# Side-chain preferences of a minibinder against a putative acyl-CoA thioester hydrolase

The target was a putative bacterial acyl-CoA thioester hydrolase. The site considered here comprised several β-strands and the loops adjoining them.

Target sequence: MKPKTRTVHLVRPPDCNHYGNLYGGTAMAWMDEAAFVAATRYARCKVVTVHTDAIDFHHPVPQGSIVELVAWVTSVGRSSMRLEVEMWVEPIDKEERILACRAGFVMVALGEDGRPKTIRDQDALA

The binder was a helical protein of 63 residues, with the starting sequence: SHFSMALAERNKRALQRLRAQGDKENVQRLVDAWLRFVNSGSEEDYEAFMKLLEKLEDMLDAQ

In silico complex, binder last:
């Protein structure tokens, strides 16, 4: 129902280790950002990351690649949302997209008092 | 509810350490306890989560 969230990054030298591949920590931060945006769009309130899966890269991400993060909510608890985030890599020299990794995230919706609040579809209308 | 951002950060650090050791079973146990507590807000779930968190932190610190 809700469209998937997409964010795009160019892999620049500061994002890479000595061998010219994207740092795992930087990749995690980009995936968390995408999950945060998707969760915010879903719940329309303050959200916080409360869980992240370990990331297992199936493909190295070299400097100069275009990276697209694709995030969406897969299930909803009372105050929590589970999301999946995919990282797609587009090499600079080829017209192809390669799935480099996928990871799960859990976000919690917070009220103005900083406590968990119930997530409801009717709360998304306004 | 006993939820706080400080507790969320503490839990996050413990999970990162468990993942670095490849301890998938304890990652799942801590995740499940955390999410149960967060979703219910109950004293019982908080106490169960805190007992597990402290046990795992002690284990990690003893390495």
């Amino acid at each position: 129902m809700k469209p998937k969230t997409r964010t795009v990054h160019l892999v620049r030298p500061p994002d890479c280790n000595h061998y010219g591949n994207l740092y795992g920590g930087t990749a995690m931060a980009w995936m968390d950002e995408a999950a945060f945006v998707a969760a915010t769009r879903y719940a329309r309130c303050k959200v916080v990351t409360v869980h992240t899966d370990a990331i297992d890269f199936h493909h190295p991400v070299p400097q100069g690649s275009i990276v697209e993060l694709v995030a969406w909510v897969t299930s909803v608890g009372r105050s929590s949302m589970r999301l999946e985030v995919e990282m797609w890599v587009e090499p600079i020299d080829k017209e192809e997209r390669i799935l480099a990794c996928r990871a799960g995230f859990v976000m919690v919706a917070l009220g103005e008092d900083g406590r968990p609040k119930t997530i409801r579809d009717q709360d998304a209308l306004a | 509810s006993h939820f706080s951002m400080a507790l969320a950060e503490r839990n996050k650090r413990a999970l990162q350490r468990l993942r670095a050791q490849g301890d998938k079973e304890n990652v799942q146990r801590l995740v499940d306890a955390w999410l149960r507590f967060v979703n219910s807000g109950s004293e019982e779930d908080y106490e169960a989560f805190m007992k597990l968190l402290e046990k795992l932190e002690d284990m990690l610190d003893a390495q």

Every structure and binding outcome described here was predicted by computation, and none was measured. Each design was made from, and compared with, the best sequence up to that point, termed the template.

## The surfaces of the binder helices

The first design combined R19Y in helix 1 with W34Y in helix 2. The starting binder could not be placed reliably on the target, so neither original residue had assignable contacts. Following these mutations, predicted binding was reduced. The variant's position was also uncertain, leaving no structural explanation, and the starting sequence remained the template.

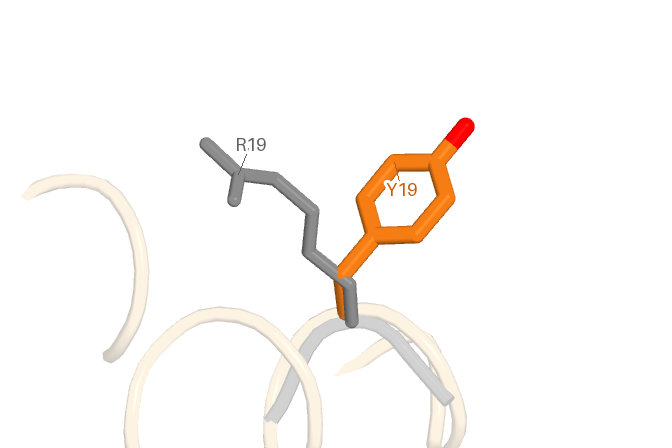
R19Y, with the old binder laid onto the new pose, the old side chain in gray and the new in orange; target residues, blue in the close-ups, are here too distant to be drawn. Throughout, dashed lines are the polar contacts of just the one model drawn; the description keeps to bonds found in a majority of the models.

S1V at the N-terminus, L15Y in helix 1 and S40M in helix 2 each enlarged a residue with no known partner. For this variant, predicted affinity fell relative to the template. No dependable binding mode emerged to account for the loss, and the mutations were dropped.

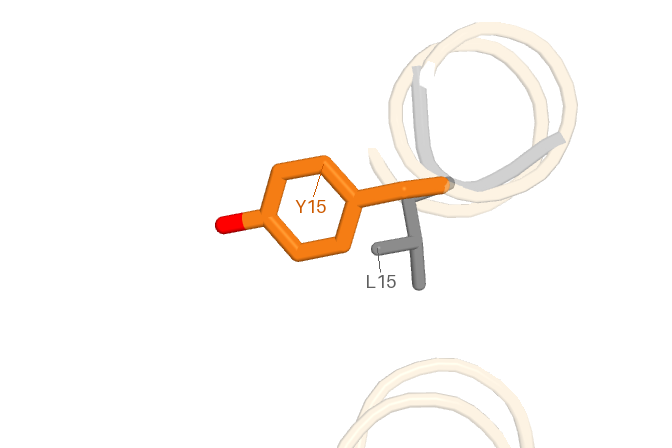
L15Y, with the old binder laid onto the new pose and no target residue near enough to be drawn.

S1T was next combined with V31I and L35Q in helix 2, again at positions whose contacts were undefined. The computed effect was to weaken binding. The arrangement of the complex remained unresolved, so the cause could not be traced, and the template was unchanged.

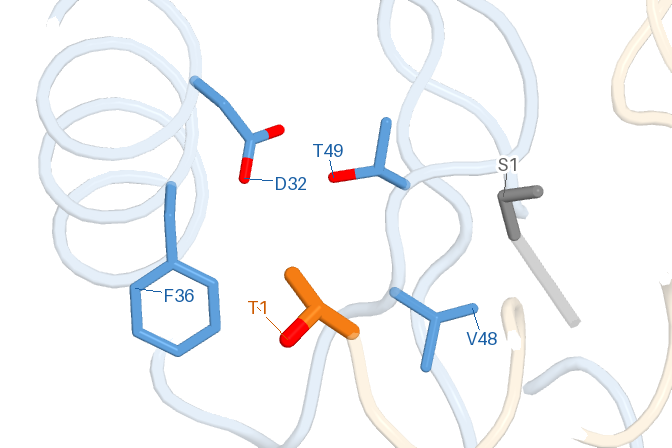
S1T, with the old binder laid onto the new pose, shown with target residues D32, F36, V48 and T49.

## The target sheet and its loop around R78

R19Q removed a positive charge from helix 1, while N39D added a negative charge to helix 2. Neither original residue had an established contact. Together, the mutations were predicted to improve binding greatly, and this design became the template.

The binder now adopted a well-defined position. Its Q19 hydrogen-bonded to target H51 and the backbone of T52, and rested against A54. Binder D39 lay against target G77 and R78, forming hydrogen bonds with the backbone of R78, S79 and S80 and with the S80 side chain. A carboxylate is well suited to accepting bonds from a run of backbone amides and a serine hydroxyl, so D39 plausibly anchored helix 2 on this loop. Its contribution could not be separated from that of Q19.

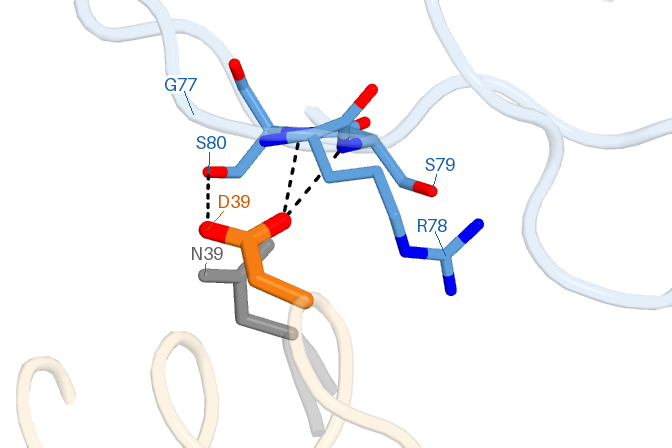
N39D beside target residues G77, R78, S79 and S80.

Q28E and W34F both lay in helix 2, where Q28 had no persistent partner and W34 rested on target V50. The modelled affinity conferred by the pair exceeded that of the template, and both were carried forward. F34 kept the V50 contact, while E28 still lacked a steady partner. Binder L15 gained contact with target H51, whereas binder F3 and V27 lost their packing against target R115 and H51, respectively. The smaller aromatic ring may have let the helices settle differently, although the added charge could also have contributed.

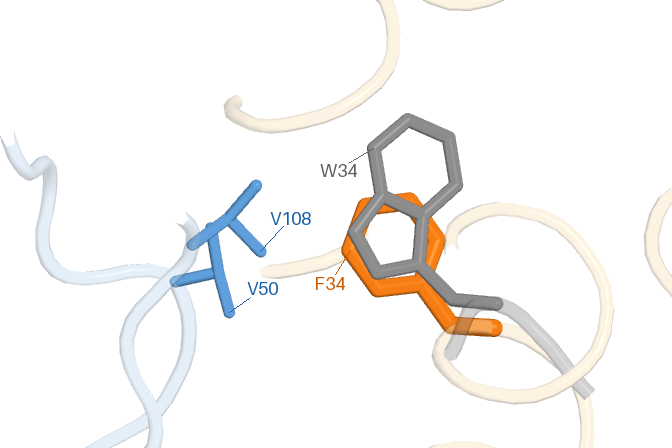
W34F beside target residues V50 and V108.

The next design carried A8V in helix 1 with V27T and L35M in helix 2. A8 had made no lasting contact, V27 had grazed target H51, and L35 had packed against target S80 and V106. In comparison to the template, this binder showed a gain in predicted affinity, and replaced it.

V8 now reached target V50, and M35 added target R82 to the contacts made by leucine. T27 remained peripheral, and binder S1 came against target R115. Fuller coverage of the sheet by nonpolar side chains was a likely reason for the gain, though no single mutation could be credited.

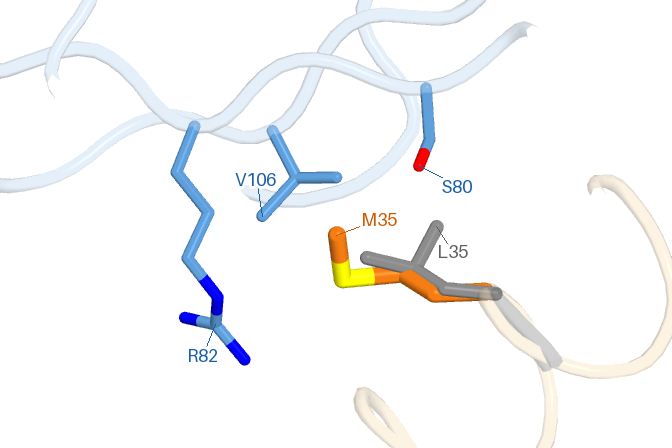
L35M beside target residues S80, R82 and V106.

## The target surface around V108 and P116

V8T, E28L and V38T were introduced together. In the current template, V8 touched target V50, E28 had come to form a salt bridge with target R82, and V38 in helix 2 lay against target V108 and P116 while its backbone bonded to R78. Following the mutations, predicted binding was sharply reduced, and the template was retained.

T8 still met V50, but L28 had no stable partner. T38 made backbone hydrogen bonds to target R78 and S79 yet lost the nonpolar packing. Binder D39 gained a bond to S79, while binder Q19 disengaged from target D53 and A54. The added hydrogen bonding apparently could not offset the loss of the salt bridge and the other contacts.

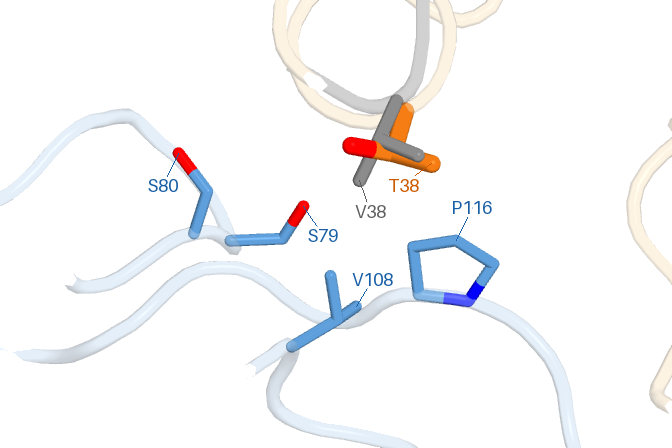
V38T beside target residues S79, S80, V108 and P116.

K12W and V38F placed aromatic rings in helices 1 and 2. K12 had hydrogen-bonded to the backbone of target T49 and lain across V50, and V38 had occupied the target surface at V108 and P116. For this variant, computed affinity fell far below that of the template, and neither mutation was kept.

W12 spread over target V50, H51 and T52 without the T49 bond. F38 touched target S79, V108, L110 and P116 but lost its backbone bond to R78, and binder S1, Q19 and M35 each gave up some packing. The bulkier residues may have displaced the binder, gaining surface at the expense of well-placed hydrogen bonds.

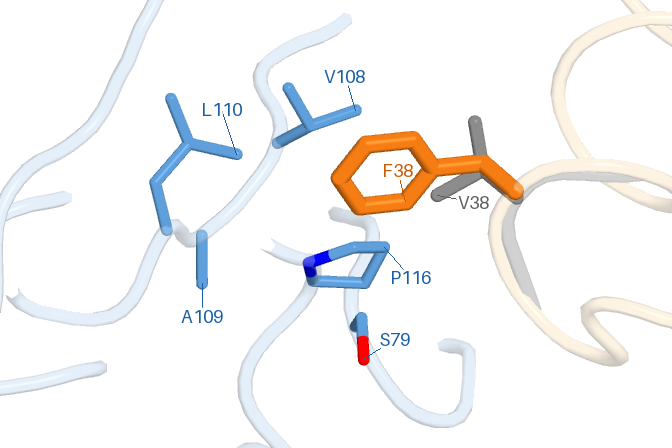
V38F beside target residues S79, V108, A109, L110 and P116.

K12W was also tested with F3W and D39Y. F3, in the binder's N-terminal loop, had contacted target L110 and P116, K12 had engaged T49 and V50, and D39 had bonded to the R78–S80 segment. The predicted effect was to weaken binding severely, so the template stood. The binder could no longer be positioned with confidence. Tyrosine cannot reproduce the compact, charged acceptor group of aspartate, making loss of the loop anchor a reasonable inference, although either tryptophan may have contributed.

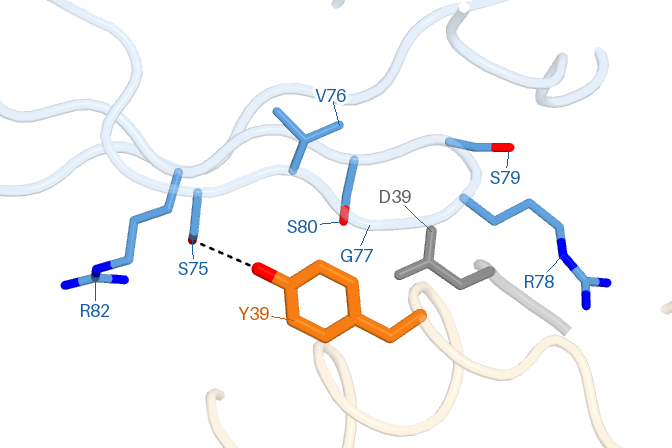
D39Y beside target residues S75 to S80 and R82.

## Along the target segment from V48 to A54

V31N was paired with the reversion M35L in helix 2. V31 had packed against target H51, and M35 against S80, R82 and V106. The pair was predicted to impair binding greatly and was not adopted.

N31 stayed against H51 and hydrogen-bonded to it, while L35 lost the R82 contact. Binder Q19 also bonded to H51, giving up its hold on target A54. Burying an amide in place of valine may have cost more in desolvation than the new bonds repaid, though the reversion confounded this reading.

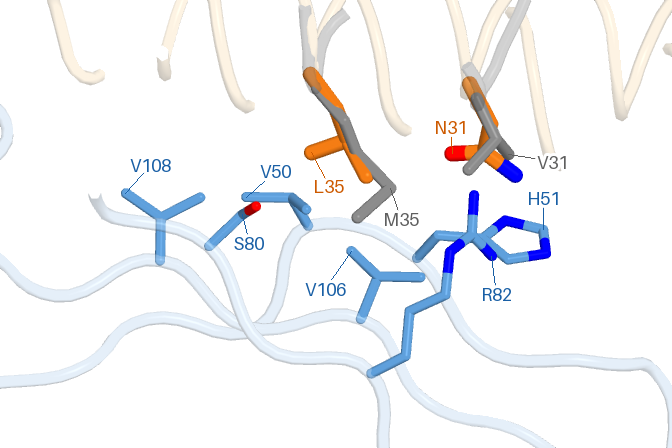
M35L and V31N beside target residues V50, H51, S80, R82, V106 and V108.

F3Y, L15F and E28F altered residues that had respectively met target L110 and P116, leaned on H51, and paired with R82. The expected affinity of this combination trailed that of the template by a wide margin, and it was set aside.

Y3 preserved the contacts of phenylalanine and F15 reached target V50 as well as H51, but F28 made no sustained contact. Binder M5 also left target V48, and Q19 lost its bond to the target A54 backbone. As in the design containing E28L, removal of the salt bridge was a plausible contributor, but in neither case was it isolated.

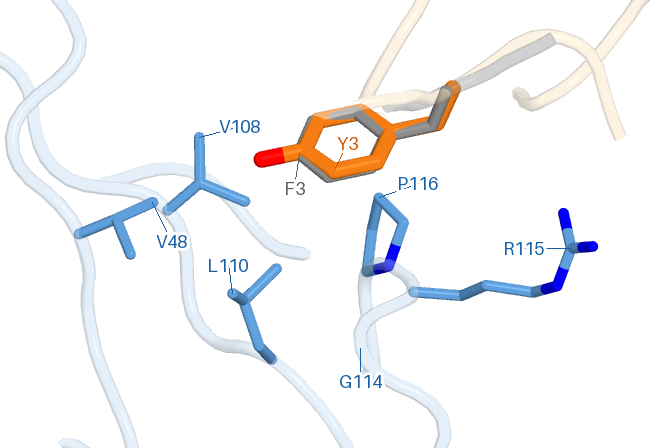
F3Y beside target residues V48, V108, L110, G114, R115 and P116.

M5Y and K12N lay in helix 1, where M5 had covered target V48 and K12 had spanned T49 and V50. Compared with the template, this binder showed a loss of modelled affinity and was not carried forward. Y5 hydrogen-bonded to target K46 and packed against V48 and L110, whereas N12 only brushed V50 and H51. Asparagine was probably too short to reach the T49 backbone, a contact that tryptophan had also failed to maintain.

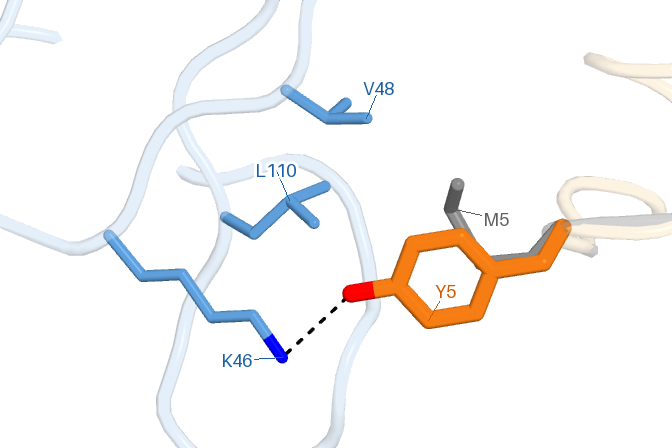
M5Y beside target residues K46, V48 and L110.

Q19H was combined with F34L. In the template, Q19 bonded to the backbone of target T52 and A54 and lay against D53 and A54, while F34 covered V50. Following these mutations, computed binding was reduced, leaving the template in place. H19 retained only the packing against A54, and L34 still contacted V50. A rigid imidazole probably matched the target backbone less well than the flexible glutamine amide, which can donate and accept hydrogen bonds at once. Leucine may also have covered V50 less fully.

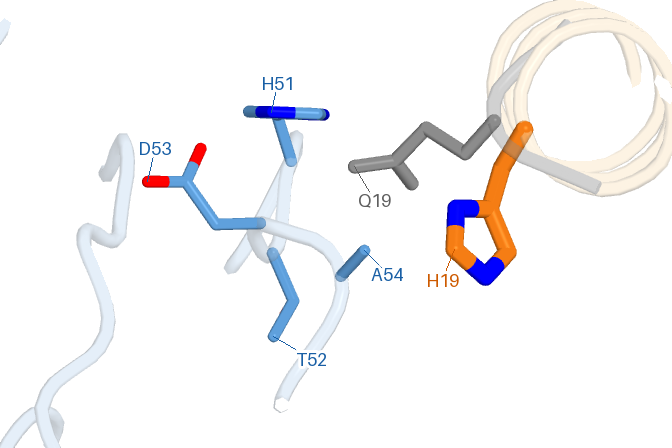
Q19H beside target residues H51, T52, D53 and A54.

## Binder helix 2 across the sheet

S1A and V38G trimmed side chains that had contacted target R115 and the V108–P116 patch, respectively. For this variant, predicted affinity dropped steeply, and the template was kept.

A1 made only glancing contact with R115. G38 formed backbone bonds to target R78 and S79 but had no side chain to pack. As in the V38T design, binder D39 gained a bond to S79 while Q19 loosened from target D53 and A54. This recurrence suggested that valine helped to seat the binder, with threonine too polar, phenylalanine too large and glycine too small, although each had been tested alongside other mutations.

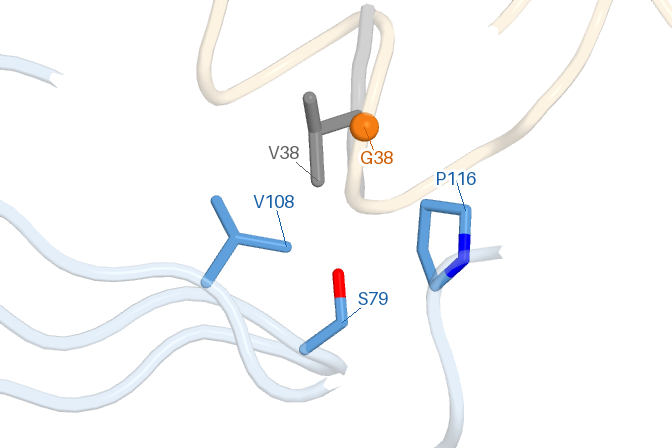
V38G beside target residues S79, V108 and P116.

L15M, D32E and F34N changed binder residues that had, in turn, packed against target H51, formed a salt bridge with R82 and covered V50. Their modelled effect was to weaken binding, and none was retained. E32 preserved the salt bridge, but M15 and N34 scarcely reached their former partners, and binder Q19 lost its bond to target A54. Thinner packing over V50 and H51 seemed a likelier cause than the longer acidic side chain.

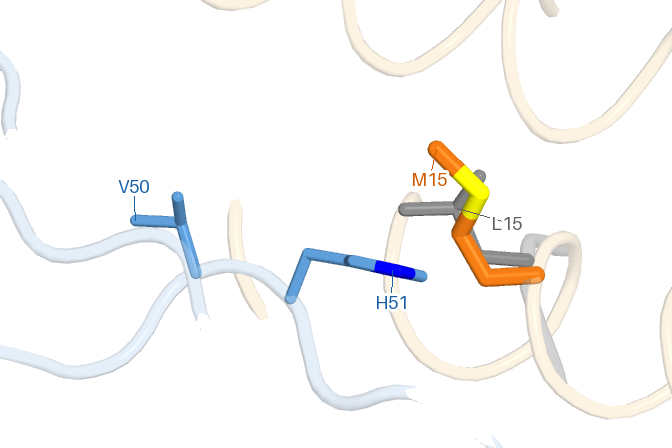
L15M beside target residues V50 and H51.

M35V was paired with E47Q in helix 3. M35 had lain across target S80, R82 and V106, whereas E47 had no consistent target contact. According to the prediction, the pair probably made little difference to binding, and the template was not replaced. V35 only skimmed the partners of methionine, Q47 remained unengaged, and binder Q19 lost its packing on target D53 and its bond to A54. These reduced contacts did not explain the level outcome, which cautioned against treating methionine as essential.

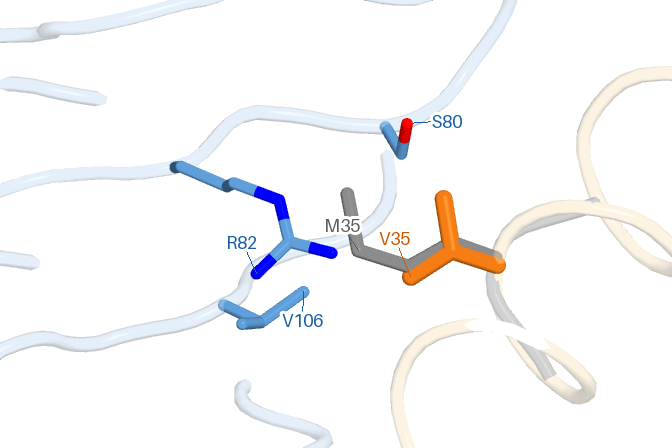
M35V beside target residues S80, R82 and V106.

## The interface as a whole

The best design overall was the template established by A8V, V27T and L35M, which also carried R19Q, N39D, Q28E and W34F. It had a confidently modelled interface and was predicted to bind far better than the starting sequence.

Its sequence was: SHFSMALVERNKRALQRLQAQGDKENTERLVDAFMRFVDSGSEEDYEAFMKLLEKLEDMLDAQ

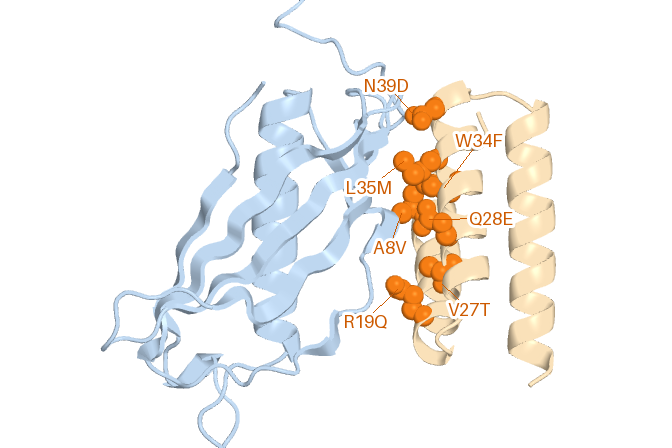
The whole final complex, with the target in pale blue, the binder in pale orange and the side chains that differ from the start as orange spheres.

The predictions favored a binder that engaged the target backbone through polar side chains of suitable length: aspartate at position 39 for the R78–S80 segment, glutamine at 19 for T52 and A54, and lysine at 12 for T49. Acidic residues at binder positions 28 and 32 complemented target R82.

Around these anchors, the favored packing was nonpolar. Binder V8 and F34 covered target V50, L15 and V31 met H51, and V38 fitted against V108 and P116. Near the binder's N-terminus, M5 rested on target V48, and F3 on L110 and P116. Position 35 appeared to accept either methionine or valine.

Because mutations were always made in groups, these preferences remained inferences. With that reservation, the predictions argued against replacing the backbone-binding residues with rings or shorter side chains, removing the charge at position 28, making positions 31 or 34 polar, and changing the size or polarity of V38.